Student: The target is a phycobilisome protein from Nostocales: MDDYNQTAKNDFLYERFRYLGKFTPQNYLFNANLQEFSQRVSYLCNLQTLGKISSQDCYEEIELLWQQLTQSFKALGIERKDVNE

The starting antibody Fv, numbered sequentially along each chain, is: VH: QVQLKESGPGLVAPSQSLSITCTVSGFKLVLRDVHWVRQPPGKGLEWLGVISLEGDETYNSALMSRVSISKDNSKSQVFLKMKSLQTDDTAMYYCARPNVQGFLSKTELAYWGQGTSVTVSS VL: QAVVTQESALTTSPGETVTLTCRSSTGAVTGGHYANWVQEKPDHLFTGLIGGTTNRLPGVPARFSGSLIGDKAALTITGAQTEDEAIYFCALVYGGDLVFGGGTKLTVL

Predicted starting complex, target first:
């Protein structure tokens, strides 16, 4: 296996920072999604800063990313478990 | 309006190389991954690989020695190259992109081109 | 190598609910397989329906939904219509590779 190809696939699939919180499959997957969201927003910021996309493009892309994160959160069924209202 | 359109050679002799161009419009290549997929006659779909919005490529492990993907962001073009073609490489070839560039879009194939037919024959 | 298995054909009628399934040879399908559903209509007209197991893509009618049912990914059409007659492919992710099932031919009589 080409080391580059396997490294690229790992970056494609896995979070860059290990999740150290309370483990549930749902919390683990949400953390991975949250890390991806953060990386995409940073990338968009860099593109806008370099003038490679417009402020409007950047805003619209971030809005789409937020909608996707929201939908994923709801679909994961993360139950509010705390009694610390 | 998001569009992808493949353009290729149609007919290729065995042992030769294939080059297909995916020309995109309605979005910028710096904002979306682009995937390549093929469908042999009478068969299902086979994923060939992806080039990321940042320009990194990953390939189907079974084909990675023969497949190369690149792009020109300024021309809105993505390129598929395959070498050492054989008759079982005969297929419709498609490019496709995700709807949103994020975690749900890692393998999301939301928008497809109409495909280009490639026949590998003597 | 992982194999993704779908029903080869299903028949339904307008107004009926039909569920297509997507099975993995490696075990239960999870959210980490990022199940995708794609529709093929004549002539080679492909459109994405569902991404990330459950996320309905833009322009896709609300009658289409994606889920995990038991050990499989599922595409459910609630109130099938005649225009839903098509071939439906699912795809799952394994180690960075995207693997398609063989496709399900849905007939709507």
């Amino acid at each position: 296996m080409d080391d580059y190809n396997q490294t690229a696939k790992n970056d494609f699939l896995y979070e860059r920072f290990r999740y150290l919180g309370k483990f549930t499959p749902q919390n683990y997957l949400f953390n991975a999604n949250l890390q991806e969201f953060s990386q995409r927003v940073s990338y968009l910021c860099n593109l806008q800063t370099l003038g490679k996309i417009s402020s409007q493009d950047c805003y619209e892309e971030i809005e789409l990313l937020w909608q996707q994160l929201t939908q994923s959160f709801k679909a994961l069924g993360i139950e509010r478990k705390d009694v610390n209202e | 309006q998001v569009q992808l359109k493949e353009s290729g050679p149609g007919l290729v002799a065995p042992s030769q190389s294939l080059s297909i161009t995916c020309t995109v419009s309605g979005f910028k290549l710096v904002l979306r991954d682009v995937h390549w997929v093929r469908q042999p006659p009478g068969k299902g779909l086979e994923w060939l690989g992806v080039i990321s919005l940042e320009g990194d490529e990953t390939y189907n492990s079974a084909l990675m020695s023969r497949v190369s993907i690149s792009k020109d962001n300024s021309k809105s073009q993505v390129f598929l190259k395959m070498k050492s073609l054989q008759t079982d490489d005969t297929a419709m070839y498609y490019c496709a992109r995700p709807n949103v560039q994020g975690f749900l879009s890692k393998t999301e194939l939301a928008y497809w081109g109409q495909g280009t037919s490639v026949t590998v024959s003597s | 190598q992982a194999v993704v298995t779908q029903e080869s054909a299903l028949t339904t009628s307008p107004g009926e609910t039909v569920t297509l399934t997507c099975r993995s040879s490696t075990g239960a399908v999870t959210g980490g397989h990022y199940a995708n559903w794609v529709q093929e209509k004549p002539d080679h007209l492909f459109t994405g329906l569902i991404g990330g197991t459950t996320n309905r893509l833009p322009g896709v009618p609300a009658r289409f939904s994606g889920s995990l049912i038991g050990d499989k990914a599922a595409l459910t059409i609630t109130g099938a219509q005649t225009e839903d007659e098509a071939i439906y492919f699912c795809a799952l992710v394994y180690g960075g590779d995207l693997v398609f099932g063989g496709g399900t031919k849905l007939t709507v009589l």

Tutor: All structures and outcomes here come from comparing computed models, not from measurement.

Student: The first trial changes R to S at VH position 32 and T to K at VL position 54. R32 forms a salt bridge with target E61, and T54 grazes target A75. Is the variant a stronger or weaker binder than the starting baseline?

Tutor: A weaker one, by prediction. Neither new residue keeps a steady contact. Contacts appear elsewhere, but they probably cannot make up for the lost charge pair.

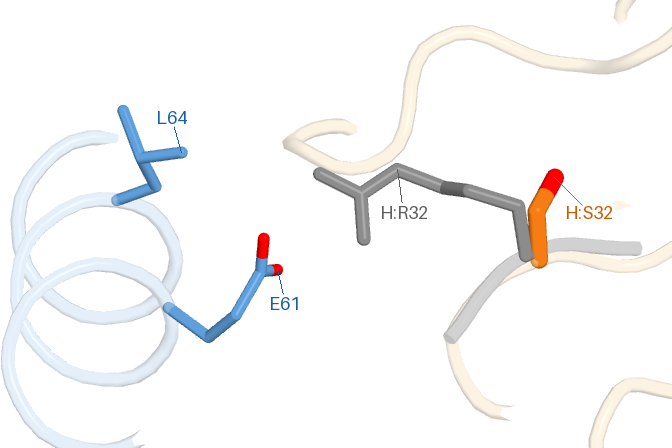
VH R32S near target E61 and L64, with the old side chain gray, the new one orange and target residues blue. These views use one predicted model apiece and draw its polar contacts as dashes; the discussion ignores those that don't recur across predictions.

Student: Next come T to I at VH position 58 and Q to E at VH position 101. T58 brushes target A8 and K9, and Q101 brushes target R40 and L65. What is the binding outcome?

Tutor: Essentially unchanged in the model, so the baseline stays. I58 rests against target A8, K9 and F12, while E101 remains marginal. The added packing brings no evident gain.

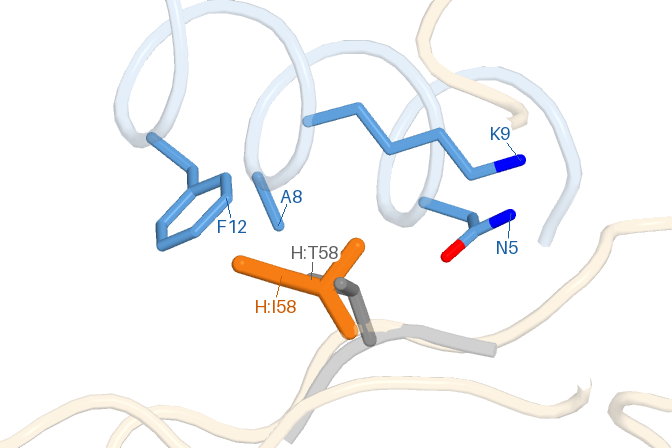
VH T58I with target N5, A8, K9 and F12.

Student: Take L to W at VH position 31 and N to T at VL position 55. L31 sits against target I53 and E61, while N55 just reaches target Q71. How does this stack up?

Tutor: Far behind in predicted binding, with no reliable placement on the target. Tryptophan may be too bulky for the leucine's site, though the VL change could contribute.

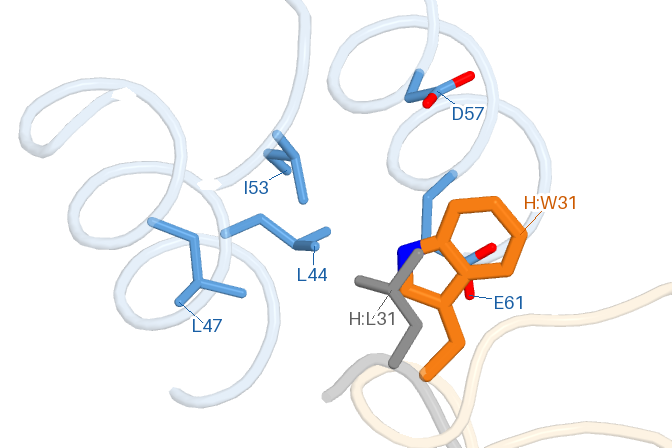
VH L31W with target L44, L47, I53, D57 and E61.

Student: In VH, try L to F at position 53, Y to V at 59 and F to Y at 103. L53 lies against target Y43 and makes a backbone hydrogen bond to it, and Y59 has no steady contact. F103 touches target N33, E36, Q68, L69 and S72, with a backbone hydrogen bond to Q68. Stronger or weaker?

Tutor: Predicted to be weaker, and the binding geometry becomes uncertain. A larger ring or an added hydroxyl might crowd an existing contact, but these effects cannot be separated.

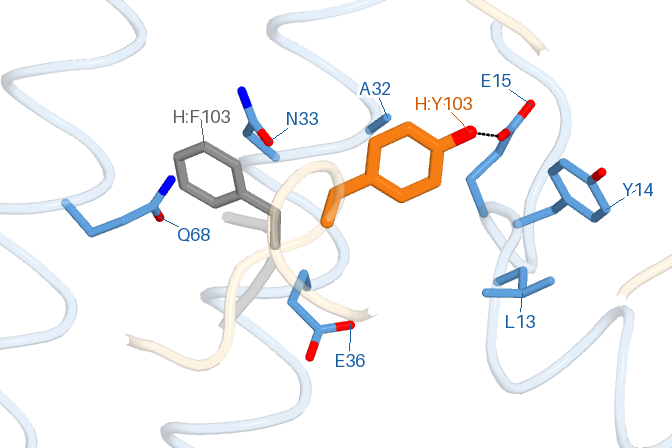
VH F103Y with target L13, Y14, E15, A32, N33, E36 and Q68.

Student: Now F to T at VH position 103 and L to F at VH position 104. F103 has that broad contact, and L104 leans on target Q68. How would you characterise the outcome?

Tutor: Computed binding is about unchanged, and the baseline stands. T103 touches only target E36, while F104 meets target N33. The neighboring ring may partly replace the one removed.

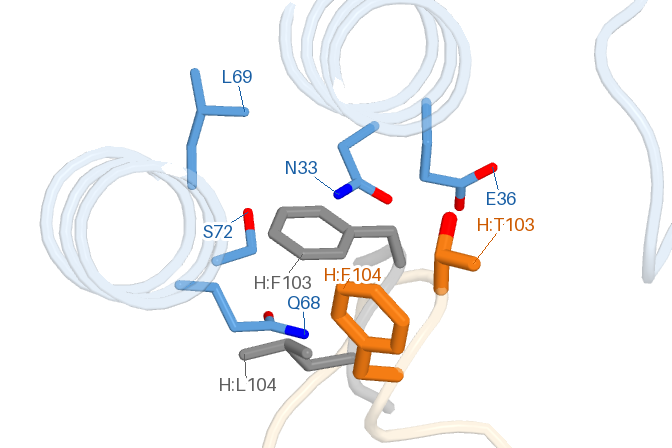
VH F103T and L104F with target N33, E36, Q68, L69 and S72.

Student: Within VH, change L to E at position 31, F to I at 103 and L to Y at 104. That involves the contacts with target I53 and E61 and the patch around Q68. Where does this land?

Tutor: Far behind the baseline, the model suggests, with no dependable pose. Glutamate would put a negative charge beside target E61, a plausible cause, although the other changes may matter too.

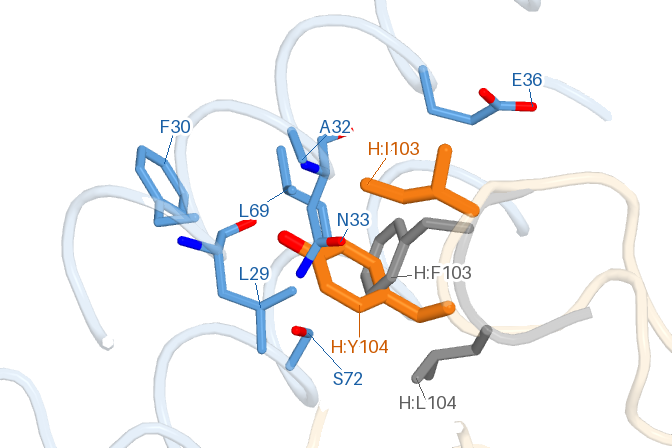
VH F103I and L104Y laid onto the earlier pose, with target L29, F30, A32, N33, E36, L69 and S72.

Student: What about L to R at VH position 31, T to N at VH 58 and L to D at VH 104? The old residues touch target I53 and E61, A8 and K9 lightly, and Q68, respectively. A stronger binder or a weaker one?

Tutor: A much weaker one is expected, and no clear pose emerges. Arginine could in principle pair with target E61, but leucine's compact, nonpolar shape may matter more. Aspartate also removes a hydrophobic side chain.

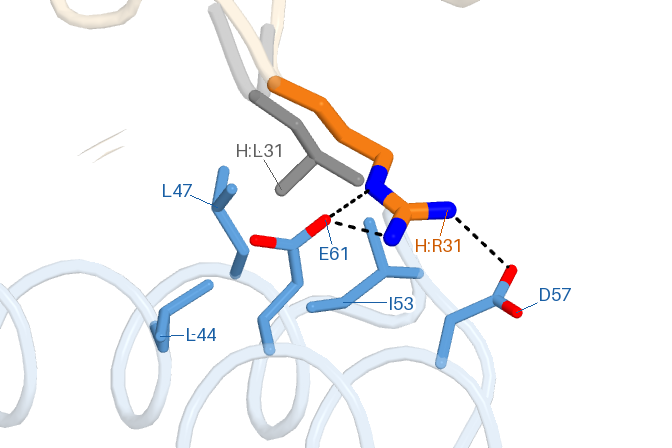
VH L31R with target L44, L47, I53, D57 and E61.

Student: Consider D to P at VH position 33 and N to Q at VL position 55. D33 has no steady target contact, and N55 grazes target Q71. What happens to binding?

Tutor: It is predicted to stay about the same, so neither change is kept. P33 makes no steady contact, Q55 still grazes target Q71, and VH V100 loses target L64. Both changed positions seem peripheral in this pose.

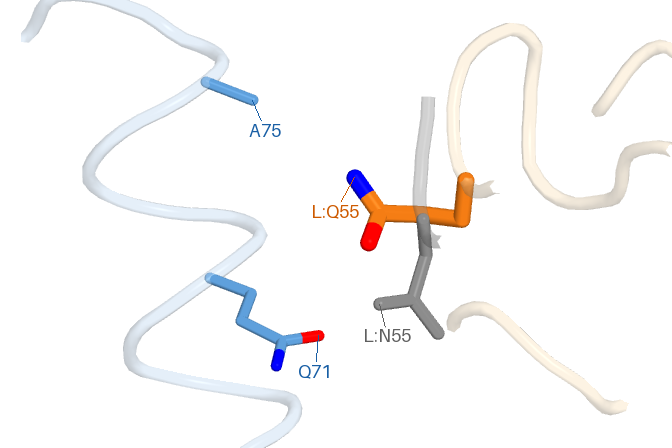
VL N55Q with target Q71 and A75.

Student: Next are R to L at VH position 32 and Y to S at VH position 59. R32 pairs with target E61, and Y59 lacks a steady partner. How does the variant compare?

Tutor: It falls behind in the prediction, without a trustworthy pose. Leucine, like serine earlier, cannot form the salt bridge, which may explain both results.

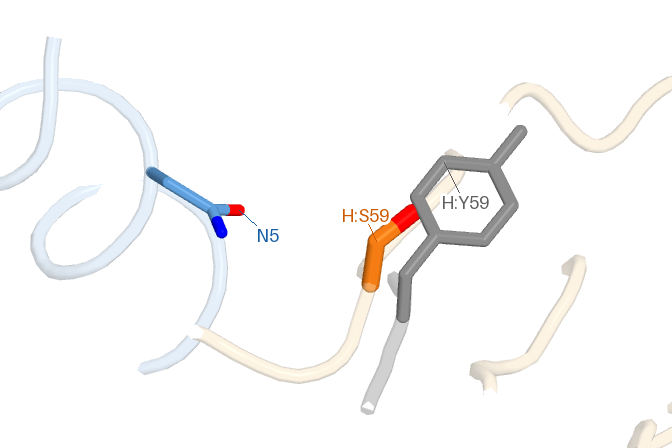
VH Y59S with target N5.

Student: In VH, change R to P at position 32, Y to R at 59 and L to G at 104. R32 holds target E61, Y59 has no steady contact, and L104 touches target Q68. Stronger or weaker?

Tutor: Much weaker, as modelled, with no settled placement. The salt bridge is again impossible, and proline and glycine may also disturb the shapes of their loops.

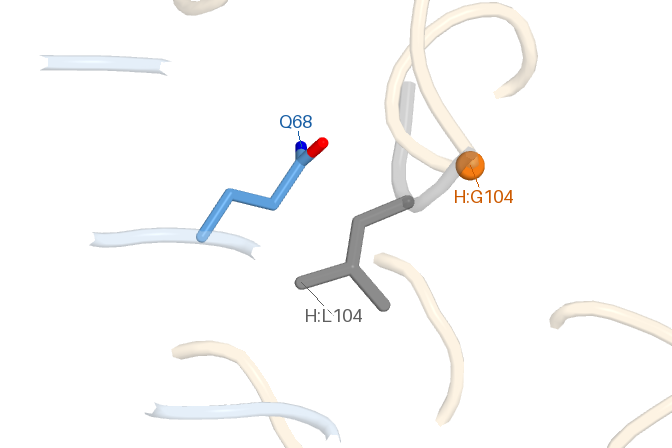
VH L104G laid onto the earlier pose, with target Q68.

Student: Also in VH, try V to I at position 30, E to M at 54 and K to W at 106. V30 touches target L47 and makes a backbone hydrogen bond to target Y43. E54 lies against Y43, and K106 against target F12. What is the outcome?

Tutor: Predicted binding improves greatly, and all these changes enter the baseline. The pose shifts. I30 keeps the valine's contacts, M54 spreads across target Q39, R40 and Y43, and W106 has no steady contact. VH D33 gains a salt bridge with target R40. Methionine's flexible, nonpolar chain plausibly suits that helix face, but no change can take sole credit.

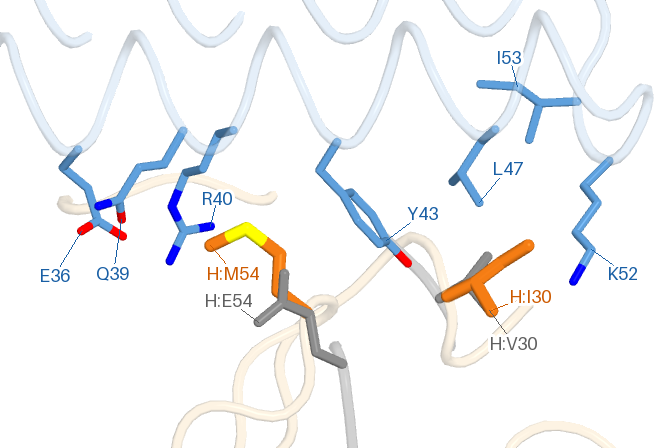
VH V30I and E54M with target E36, Q39, R40, Y43, L47, K52 and I53.

Student: Then T to Y at VH position 58 and G to V at VL position 52. Neither old residue steadily touches the target in this baseline. How does it stack up?

Tutor: Ahead, by prediction, and both changes carry forward. Y58 rests on target K9, V52 brushes target Q71 and A75, and VH M64 gains contact with target N10. The larger side chains may fill gaps at the edges, with the ring lying along lysine's hydrocarbon stem.

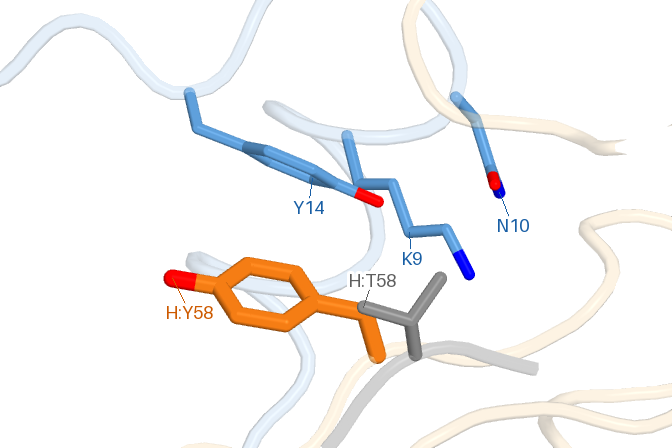
VH T58Y with target K9, N10 and Y14.

Student: Now Q to L at VH position 101, G to Y at VH 102 and N to Y at VL 55. Q101 grazes target L65 and Q68, G102 makes a backbone hydrogen bond to target R40, and N55 hydrogen-bonds to target Q71. Stronger or weaker?

Tutor: Far weaker in the model. L101 gains a backbone hydrogen bond to target Q68, but Y102 only skims that residue, and Y55 touches Q71 without the hydrogen bond. Target R40 loses its contacts with VH positions 53, 54 and 102, suggesting that bulk in place of glycine disrupts the fit there.

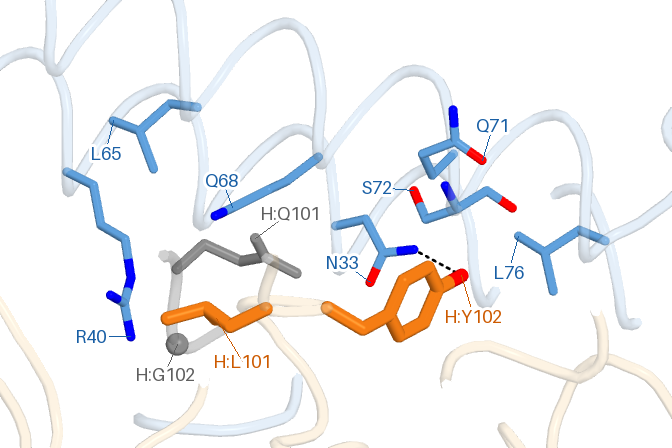
VH Q101L and G102Y with target N33, R40, L65, Q68, Q71, S72 and L76.

Student: In VH, take L to Q at position 53, M to W at 54 and Y to M at 58. L53 and M54 cover target R40 and Y43, M54 also reaches Q39, and Y58 meets K9. How does binding respond?

Tutor: It is predicted to be severely impaired, with no convincing pose. Adding polarity and bulk over target Y43 may spoil that patch, and the ring at K9 goes too.

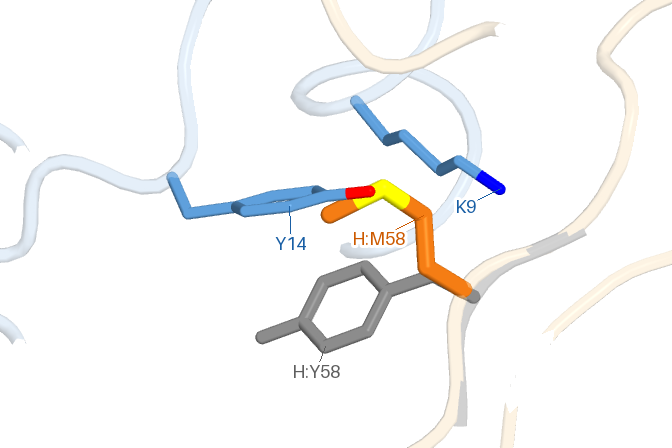
VH Y58M laid onto the earlier pose, with target K9 and Y14.

Student: Try L to N at VH position 31 and Y to T at VH position 59. L31 contacts target I53 and E61, and Y59 now rests on target Q6. Ahead or behind?

Tutor: Far behind in computed binding, and the placement is uncertain. Aromatic, acidic, basic and neutral polar replacements for L31 all accompany large losses. That suggests leucine fits particularly well, though it never changes alone.

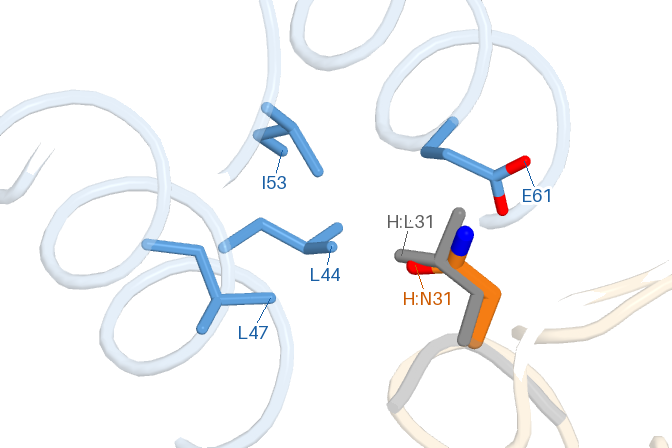
VH L31N laid onto the earlier pose, with target L44, L47, I53 and E61.

Student: Next come K to D at VH position 28, S to E at VH 105 and Y to L at VL 34. K28 grazes target K52. S105 and Y34 both hydrogen-bond to target N33, and Y34 also touches target S72. Stronger or weaker?

Tutor: The prediction is much weaker. D28 and L34 have no steady contacts, E105 only brushes target L13, L29 and N33, and VH L31 loses target E61. Losing the hydroxyl partners of N33 is a likely contributor.

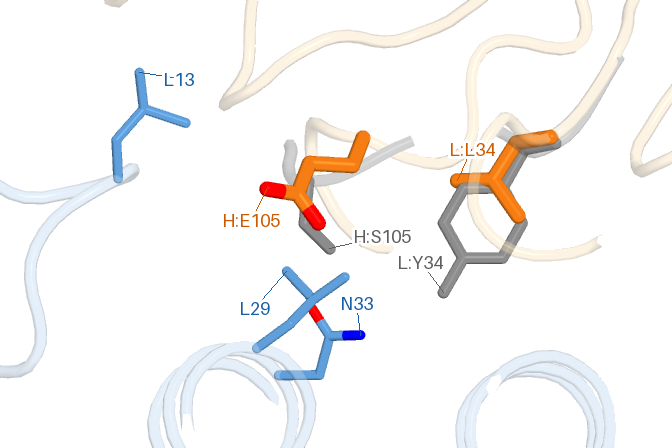
VH S105E and VL Y34L, with the old binder laid onto the new pose, near target L13, L29 and N33.

Student: What about I to K at VH position 30 and Y to L at VH position 58? I30 touches target L47 and bonds through its backbone to target Y43, while Y58 lies on target K9. What is the outcome?

Tutor: Impaired binding is expected. K30 keeps the Y43 bond and adds one to the backbone of target K52, but gives up L47. L58 meets target N10 instead of K9, and VH F103 loses target L65. The new hydrogen bond apparently does not repay the lost packing.

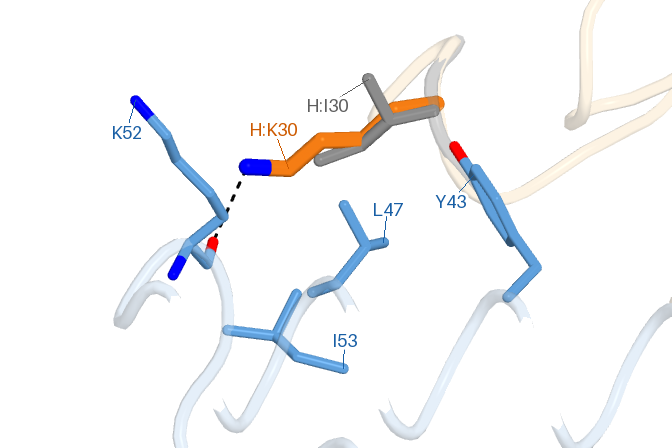
VH I30K with target Y43, L47, K52 and I53.

Student: Take I to T at VH position 30, L to P at VH 53 and Y to R at VL 34. I30 and L53 both engage target Y43, touching L47 and R40 respectively, while Y34 meets target N33 and S72. How does this compare?

Tutor: Far behind, as predicted, with no reliable pose. Threonine offers less nonpolar surface, proline restricts the backbone, and arginine replaces the ring and hydroxyl near N33. Any of these could contribute.

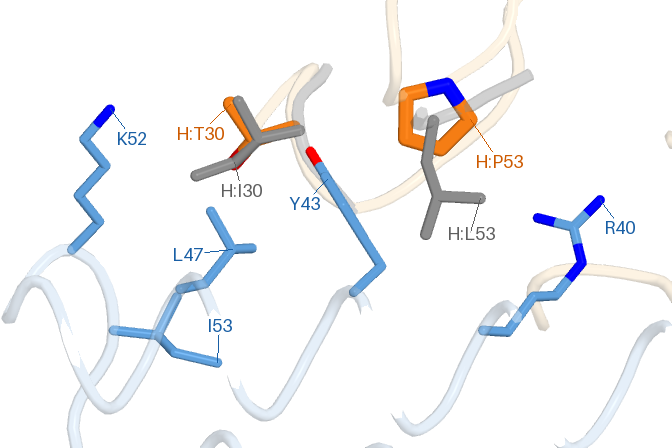
VH I30T and L53P with target R40, Y43, L47, K52 and I53.

Student: Which design is best overall?

Tutor: The baseline carrying VH I30, M54, Y58 and W106 with VL V52. It is predicted to bind far better than the start, with a moderately confident interface: VH: QVQLKESGPGLVAPSQSLSITCTVSGFKLILRDVHWVRQPPGKGLEWLGVISLMGDEYYNSALMSRVSISKDNSKSQVFLKMKSLQTDDTAMYYCARPNVQGFLSWTELAYWGQGTSVTVSS VL: QAVVTQESALTTSPGETVTLTCRSSTGAVTGGHYANWVQEKPDHLFTGLIGVTTNRLPGVPARFSGSLIGDKAALTITGAQTEDEAIYFCALVYGGDLVFGGGTKLTVL

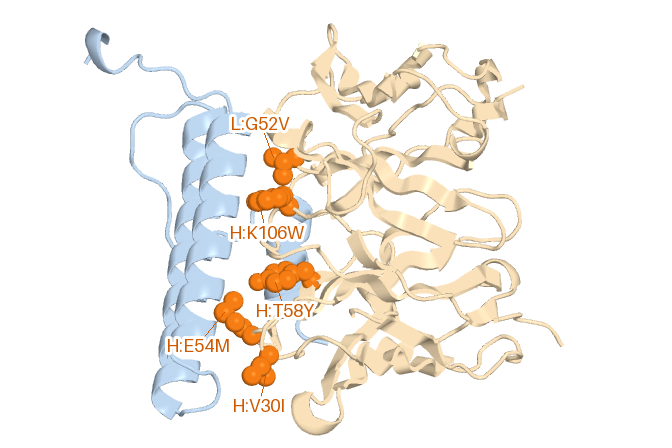
The final complex, with the target pale blue, the binder pale orange and side chains that differ from the start as orange spheres.

Student: What does this target want from a binder?

Tutor: The predictions favor nonpolar, aliphatic side chains at VH 30, 31, 53 and 54, covering target R40, Y43, L47 and I53. They also favor arginine at VH 32 for target E61, aspartate at VH 33 for target R40, and tyrosine at VH 58 against target K9.

In the modelled VH loop nearby, glycine suits position 102, F103 reaches from target N33 and F37 to L65 and L69, and W106 now meets target Q68 and S72, though an earlier pose tolerates moving the ring from 103 to 104. Hydroxyls at VH 105 and VL 34 suit target N33, and asparagine at VL 55 suits target Q71.

Since changes always come in groups, these individual preferences are inferences. The predictions argue against replacing VH L31, removing the charge of VH R32, adding bulk at VH 102, or trading hydrophobic packing around target Y43 and L47 for polar groups.